User: The target is a helix-turn-helix protein from Leucobacter: MVPRLHSPAAKTIGLRIREARQALGISMEDLSHLSELSLTSVGKIERGTQSPSAETLVRIASVLEIDPGSLISGLTSRDFGQRSRQYTAREFLREQRAREGAGEDGAAENGTPYRAEPDAS

The starting nanobody, numbered sequentially along its chain, is: QLQLVESGGGLVQAGGSLRLSCTASGSASRMGWFRQGPGKEREFVAVIRVEDGNTYYVDSVKGRFTISRDNAKNTLYLQMNSLKSEDTAVYYCAALVGEELPLNMYWGKGTRVTVSS

Predicted complex (target, then binder):
Amino acid sequence: MVPRLHSPAAKTIGLRIREARQALGISMEDLSHLSELSLTSVGKIERGTQSPSAETLVRIASVLEIDPGSLISGLTSRDFGQRSRQYTAREFLREQRAREGAGEDGAAENGTPYRAEPDAS
Amino acid sequence: QLQLVESGGGLVQAGGSLRLSCTASGSASRMGWFRQGPGKEREFVAVIRVEDGNTYYVDSVKGRFTISRDNAKNTLYLQMNSLKSEDTAVYYCAALVGEELPLNMYWGKGTRVTVSS
Repeated sequence: MVPRLHSPAAKTIGLRIREARQALGISMEDLSHLSELSLTSVGKIERGTQSPSAETLVRIASVLEIDPGSLISGLTSRDFGQRSRQYTAREFLREQRAREGAGEDGAAENGTPYRAEPDAS
Repeated sequence: QLQLVESGGGLVQAGGSLRLSCTASGSASRMGWFRQGPGKEREFVAVIRVEDGNTYYVDSVKGRFTISRDNAKNTLYLQMNSLKSEDTAVYYCAALVGEELPLNMYWGKGTRVTVSS
């Protein structure tokens, strides 16, 4: 029985952890001990059947003495198996301006979208 | 920015030998080889610790493959003997780099090894 992946992102993160660990010449048991994670958790994370929390990711990266950013570099929302398109903040703001341009609304001062209430003052 | 350039891949008959090379543009603390067979995940093959020359191998290649390094040429080698069809893969050179933490992991583009029967 092959365990299901948590996500393509979890698979990529897990492979990167395994490859760095192997380049250091340490076992999964060593990583488990040093990171204070159960061997089961380390195994699931490396295989991609469990996604590490941000804290767990940093803990593992610290044990391996690698940049934690390298474990997630280049991943996007497509790596989480989402079917629907996810808006970026830039796309959201562009769409909001096009909608508001038809009705002339106030601009967001701090870069977050908002609508000025009519006659609110 | 560390560059790793592999060479030495090719077609070889089962039972034959090949020697892979990887020239590094800078210093690394660890250098090694990984490989990716058709339809498979990339897997560890061997690593050498540059400081003391200690080596580690995956069990399936022990006794057949030898990793070594020429410090003067900054070149990593993988001598592959008694090749089997299961050794068919793209072989990647890898390096862990850094005198100061954190370490960074760099990869070559790979060199193809095909073992025919």

Advisor: All structures and effects described here come from computation, not from experiment.

User: Does swapping the binder's R to Y at position 30 and L to V at position 101 favour binding or disfavour it?

Advisor: The pair is predicted to disfavour it. In the starting design, R30 in the binder's CDR1 loop rests against target L24 and hydrogen-bonds to its backbone, while L101 in CDR3 touches target E65. The variant has no reliable placement on the target, and neither swap can be blamed alone. Both are dropped.

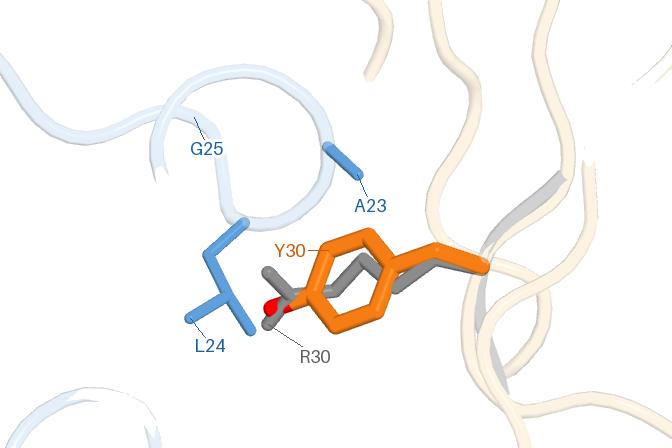
R to Y at position 30 is overlaid on the earlier pose, with the old side chain gray, the new one orange and target A23, L24 and G25 blue. Only one of the repeated predictions is pictured each time, with dashes for its possible hydrogen bonds; the text goes by what most predictions agree on, which may be fewer bonds.

User: What does L to G at position 101, with M to A at position 105, do to binding?

Advisor: It weakens predicted binding, so the starting design stays. M105, also in CDR3, lies against E19, A20 and A23 on a target helix. Both swaps remove nonpolar surface, which may be why no dependable complex emerges.

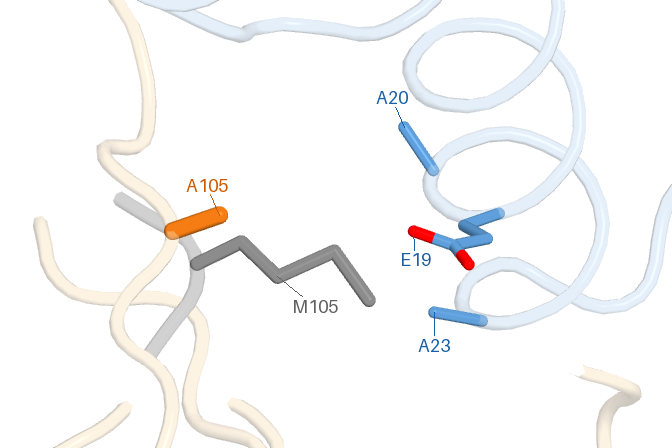
M to A at position 105 is shown with target E19, A20 and A23.

User: Does L to S at position 101 alone weaken or strengthen binding to the target?

Advisor: It weakens it in the prediction, and the binder's placement becomes uncertain. Small, polar serine probably cannot replace leucine's packing against target E65, so L101 stays.

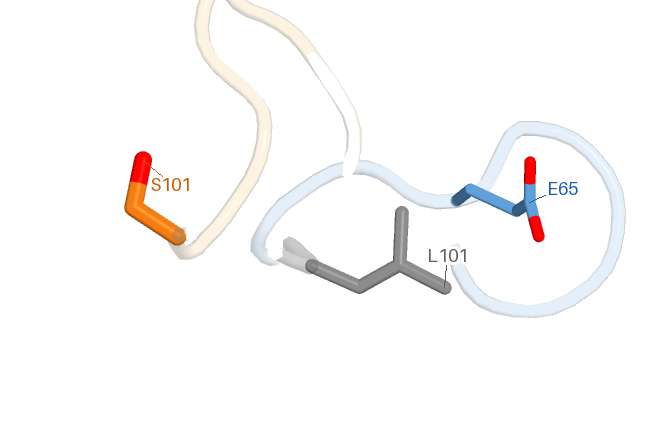
L to S at position 101 is overlaid on the earlier pose beside target E65.

User: What does L to D at position 101, with M to L at position 105, do to affinity?

Advisor: It lowers the computed affinity and is not kept. No clear binding mode emerges. Aspartate might be repelled by target E65, and branched leucine might fit the helix less well than methionine, but these effects cannot be separated.

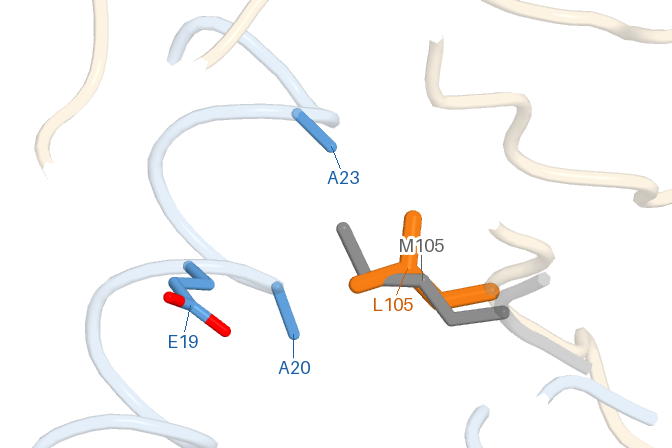
M to L at position 105 is shown with target E19, A20 and A23.

User: Does V to T at position 47, with L to M at position 96, favour binding or disfavour it?

Advisor: It favours predicted binding, and this variant becomes the best design so far. V47, just before CDR2, touches target A23. Threonine has nearly the same shape, keeps that contact and adds a hydrogen bond to the A23 backbone. In CDR3, M96 sits against target A23 and L24, as leucine does. The new bond is a plausible reason for the gain, though either swap could contribute.

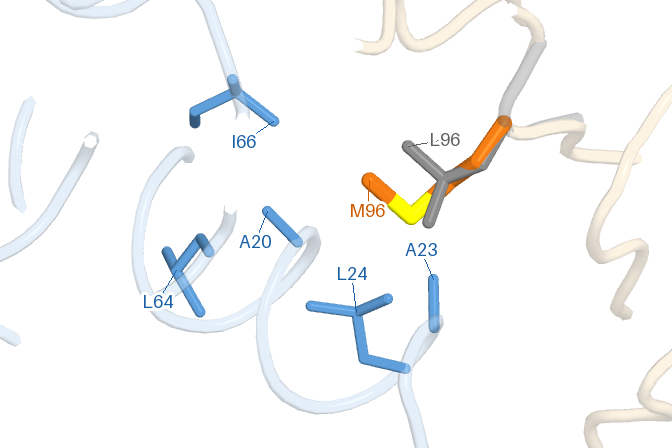
L to M at position 96 is shown with target A20, A23, L24, L64 and I66.

User: What does R to L at position 30 do to binding?

Advisor: It greatly weakens modelled binding, so R30 stays. Arginine leans on target L24, whereas the leucine variant has no trustworthy placement. A nonpolar neighbour is apparently not enough to make a branched, nonpolar side chain fit.

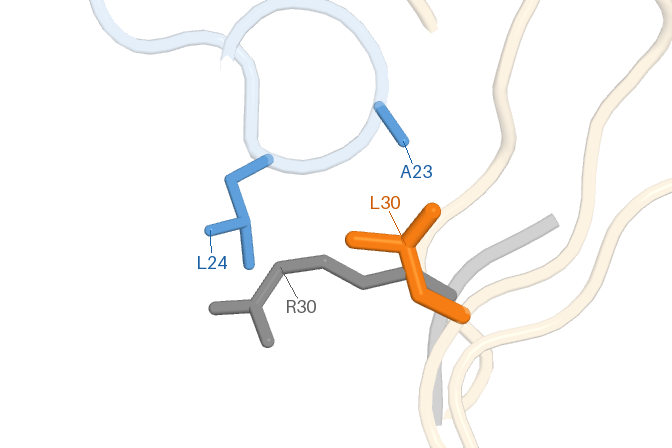
R to L at position 30 is shown with target A23 and L24.

User: Does N to K at position 104 weaken or strengthen binding?

Advisor: It is predicted to strengthen it, and K104 joins the best design so far. Neither residue at this CDR3 position touches the target consistently, so the contacts do not explain the gain. An added positive charge might suit a target site containing E19, E65 and D67, but that is conjecture.

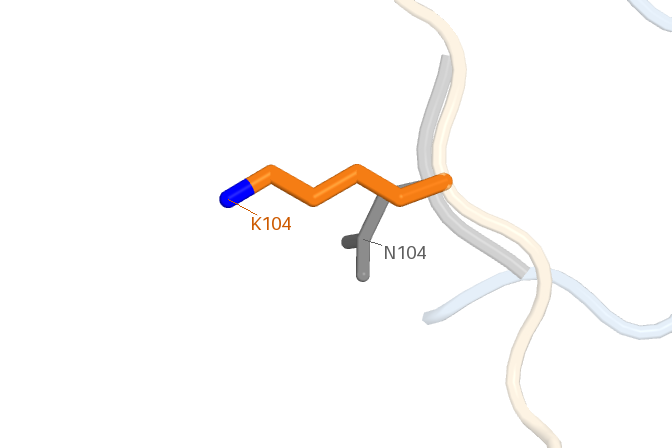
N to K at position 104 is shown with no target residue close enough to draw.

User: What does T to I at position 47 do to the binder's affinity for the target?

Advisor: It lowers the predicted affinity sharply, and T47 stays. Isoleucine lacks the hydroxyl that can bond to the backbone of target A23, and the variant cannot be placed with confidence. Since the starting design accommodates valine, the extra bulk may matter too.

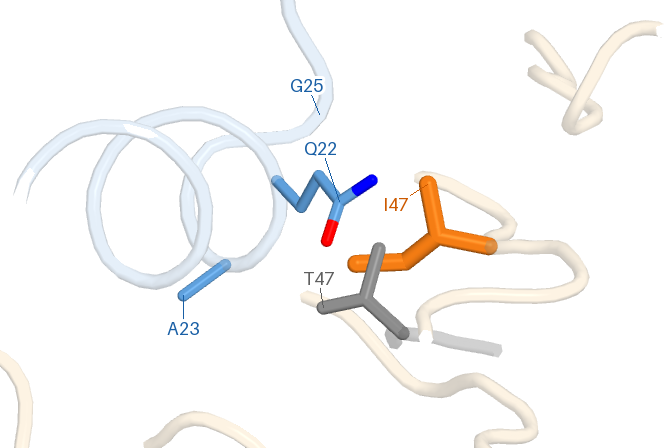
T to I at position 47 is shown with target Q22, A23 and G25.

User: Does R to A at position 30 favour binding or disfavour it?

Advisor: It favours it in the prediction, and A30 is carried forward. Just before this swap, R30 both touches target L24 and hydrogen-bonds to its backbone. Alanine keeps only the packing, but binder R49 now forms a bond to that backbone. A small side chain may leave room for this other arginine to take over.

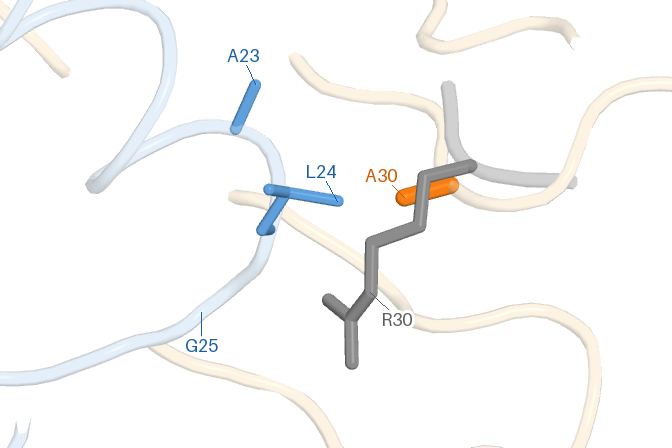
R to A at position 30 is shown with target A23, L24 and G25.

User: What does M to F at position 105 do to binding?

Advisor: It weakens computed binding greatly and is dropped. In the best design so far, M105 touches target E19 and A20. Phenylalanine also reaches A23, but the binder shifts: its F34 loses contact with target A23, and its R49 loses the bond to target L24. The rigid ring seems to gain a local contact at the expense of the wider fit.

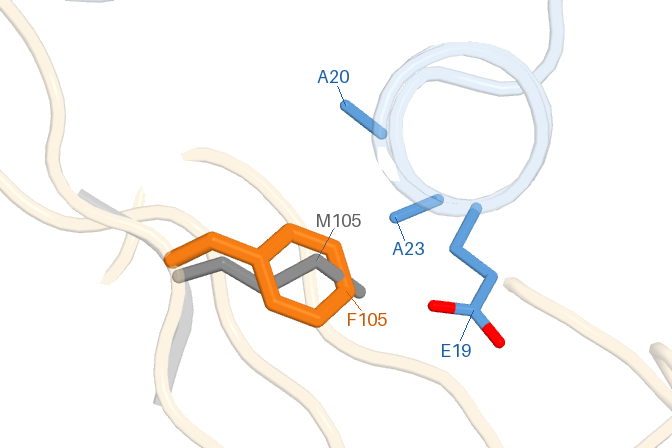
M to F at position 105 is shown with target E19, A20 and A23.

User: Does M to Q at position 96 weaken or strengthen binding?

Advisor: It is expected to weaken it severely, so M96 stays. Methionine lies against the nonpolar target residues A23 and L24, while the variant has no convincing bound arrangement. Glutamine is similar in length, which suggests that the trouble is burying its polar amide.

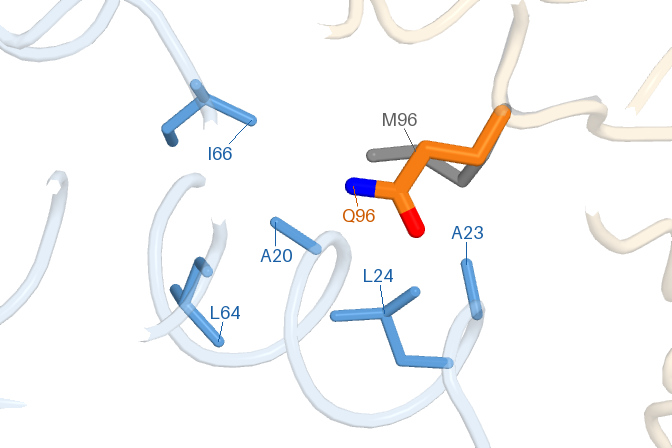
M to Q at position 96 is shown with target A20, A23, L24, L64 and I66.

User: What does A to Q at position 30 do to affinity?

Advisor: It lowers modelled affinity a great deal, and A30 stays. Alanine fits against target L24, but with glutamine the binder's position is uncertain. Like leucine, glutamine may crowd this spot without offering arginine's long reach to the target backbone.

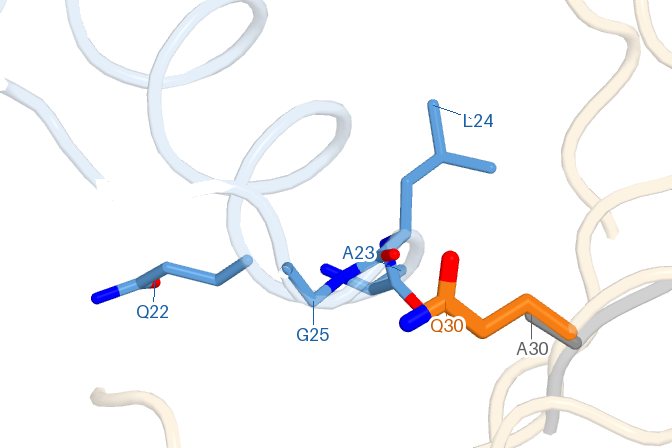
A to Q at position 30 is overlaid on the earlier pose near target Q22, A23, L24 and G25.

User: Does R to G at position 49 favour binding or disfavour it?

Advisor: It strongly disfavours predicted binding and is discarded. R49, in CDR2, rests on target L24 and hydrogen-bonds to its backbone. Glycine has no side chain for either role and may also loosen the loop, which could explain why no reliable complex is found.

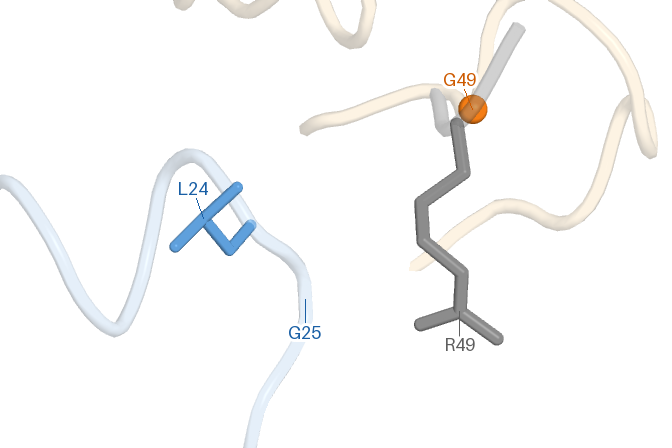
R to G at position 49 is overlaid on the earlier pose near target L24 and G25.

User: What does Y to M at position 56 do to binding?

Advisor: Nothing notable; predicted binding holds about steady, and Y56 stays. Both side chains, just past CDR2, touch target G25, so the ring seems dispensable. Binder R49 loses its bond to target L24 here, suggesting that this bond is only part of what R49 offers.

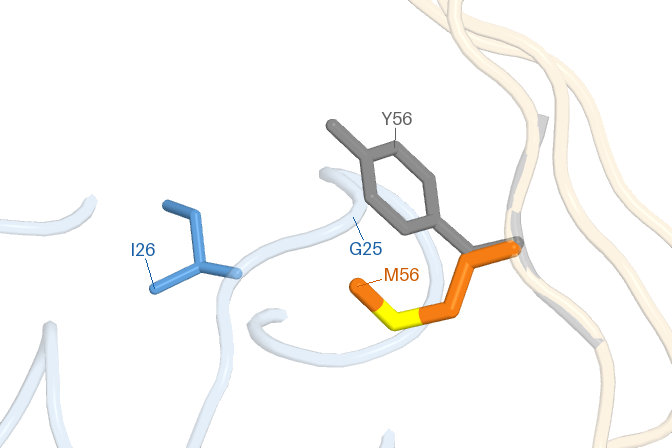
Y to M at position 56 is shown with target G25 and I26.

User: Does M to D at position 105 weaken or strengthen binding to the target?

Advisor: It weakens predicted binding severely, so M105 stays. Methionine lies against target E19 and A20, whereas the aspartate variant finds no dependable position. The swap removes nonpolar surface and probably puts a negative charge beside the like charge of target E19.

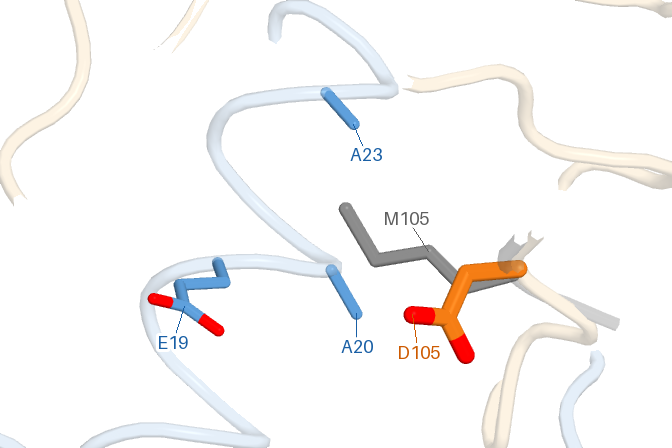
M to D at position 105 is overlaid on the earlier pose near target E19, A20 and A23.

User: What does P to F at position 102 do to affinity?

Advisor: It raises the computed affinity, and F102 enters the best design so far. Proline in CDR3 contacts target I66 and D67. Phenylalanine keeps both and extends to P68, although binder L101 loses touch with target E65. The ring's broader coverage probably outweighs that loss.

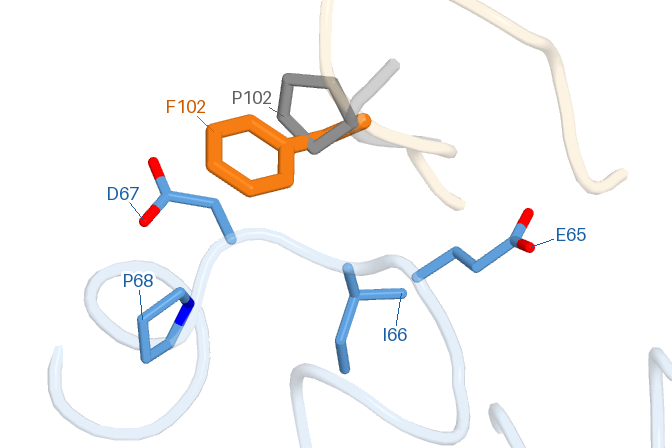
P to F at position 102 is shown with target E65, I66, D67 and P68.

User: Does T to Y at position 47 favour binding or disfavour it?

Advisor: It strongly disfavours modelled binding, and T47 stays. Threonine touches target A23 and hydrogen-bonds to its backbone, while the tyrosine variant has no clear placement. Tyrosine also has a hydroxyl, but carries it on a ring that is probably too large for this space.

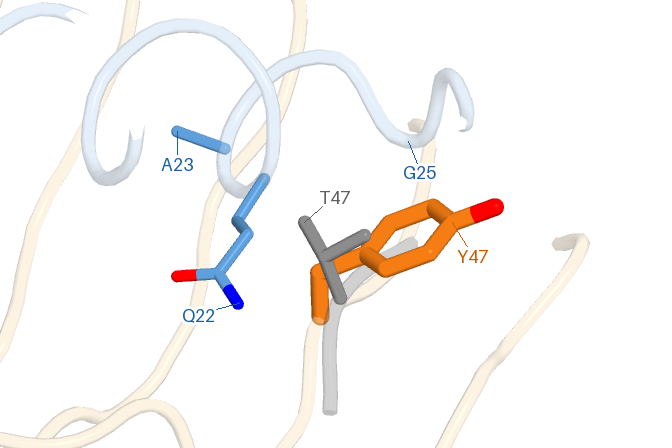
T to Y at position 47 is shown with target Q22, A23 and G25.

User: Which design is best overall?

Advisor: The one carrying A30, T47, M96, F102 and K104. It is predicted to bind far better than the starting design, with a confidently modelled interface. Its sequence is: QLQLVESGGGLVQAGGSLRLSCTASGSASAMGWFRQGPGKEREFVATIRVEDGNTYYVDSVKGRFTISRDNAKNTLYLQMNSLKSEDTAVYYCAAMVGEELFLKMYWGKGTRVTVSS

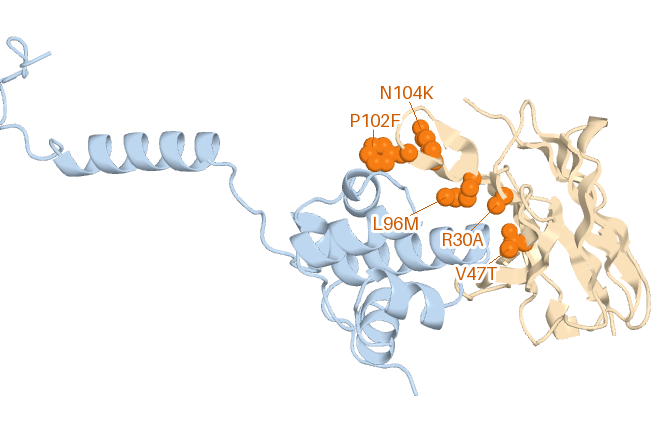
The whole final complex is shown with the target pale blue, the binder pale orange and the side chains that differ from the start as orange spheres.

User: What does this target want from a binder?

Advisor: The predictions favour a close fit around the end of the target helix at A23, L24 and G25. On the binder, that means small alanine at position 30, compact, hydrogen-bonding threonine at 47, arginine at 49 to reach the target backbone, and nonpolar methionine at 96. Position 56 accepts tyrosine or methionine.

Along the same helix, flexible M105 is preferred beside target E19. Binder F34, F44 and W107 add packing, while E41 and R42 form salt bridges with target K11 and E19 respectively, though no variant tests these five. At the target stretch from E65 to P68, the predictions favour an aromatic ring at binder position 102, next to L103 and its backbone hydrogen bond with target E65. They also favour keeping L101 and placing lysine at 104, although neither makes steady contact in the final design.

They point away from leucine or glutamine at 30, bulky side chains at 47, glycine at 49, a polar residue at 96 or 101, and a rigid ring or negative charge at 105.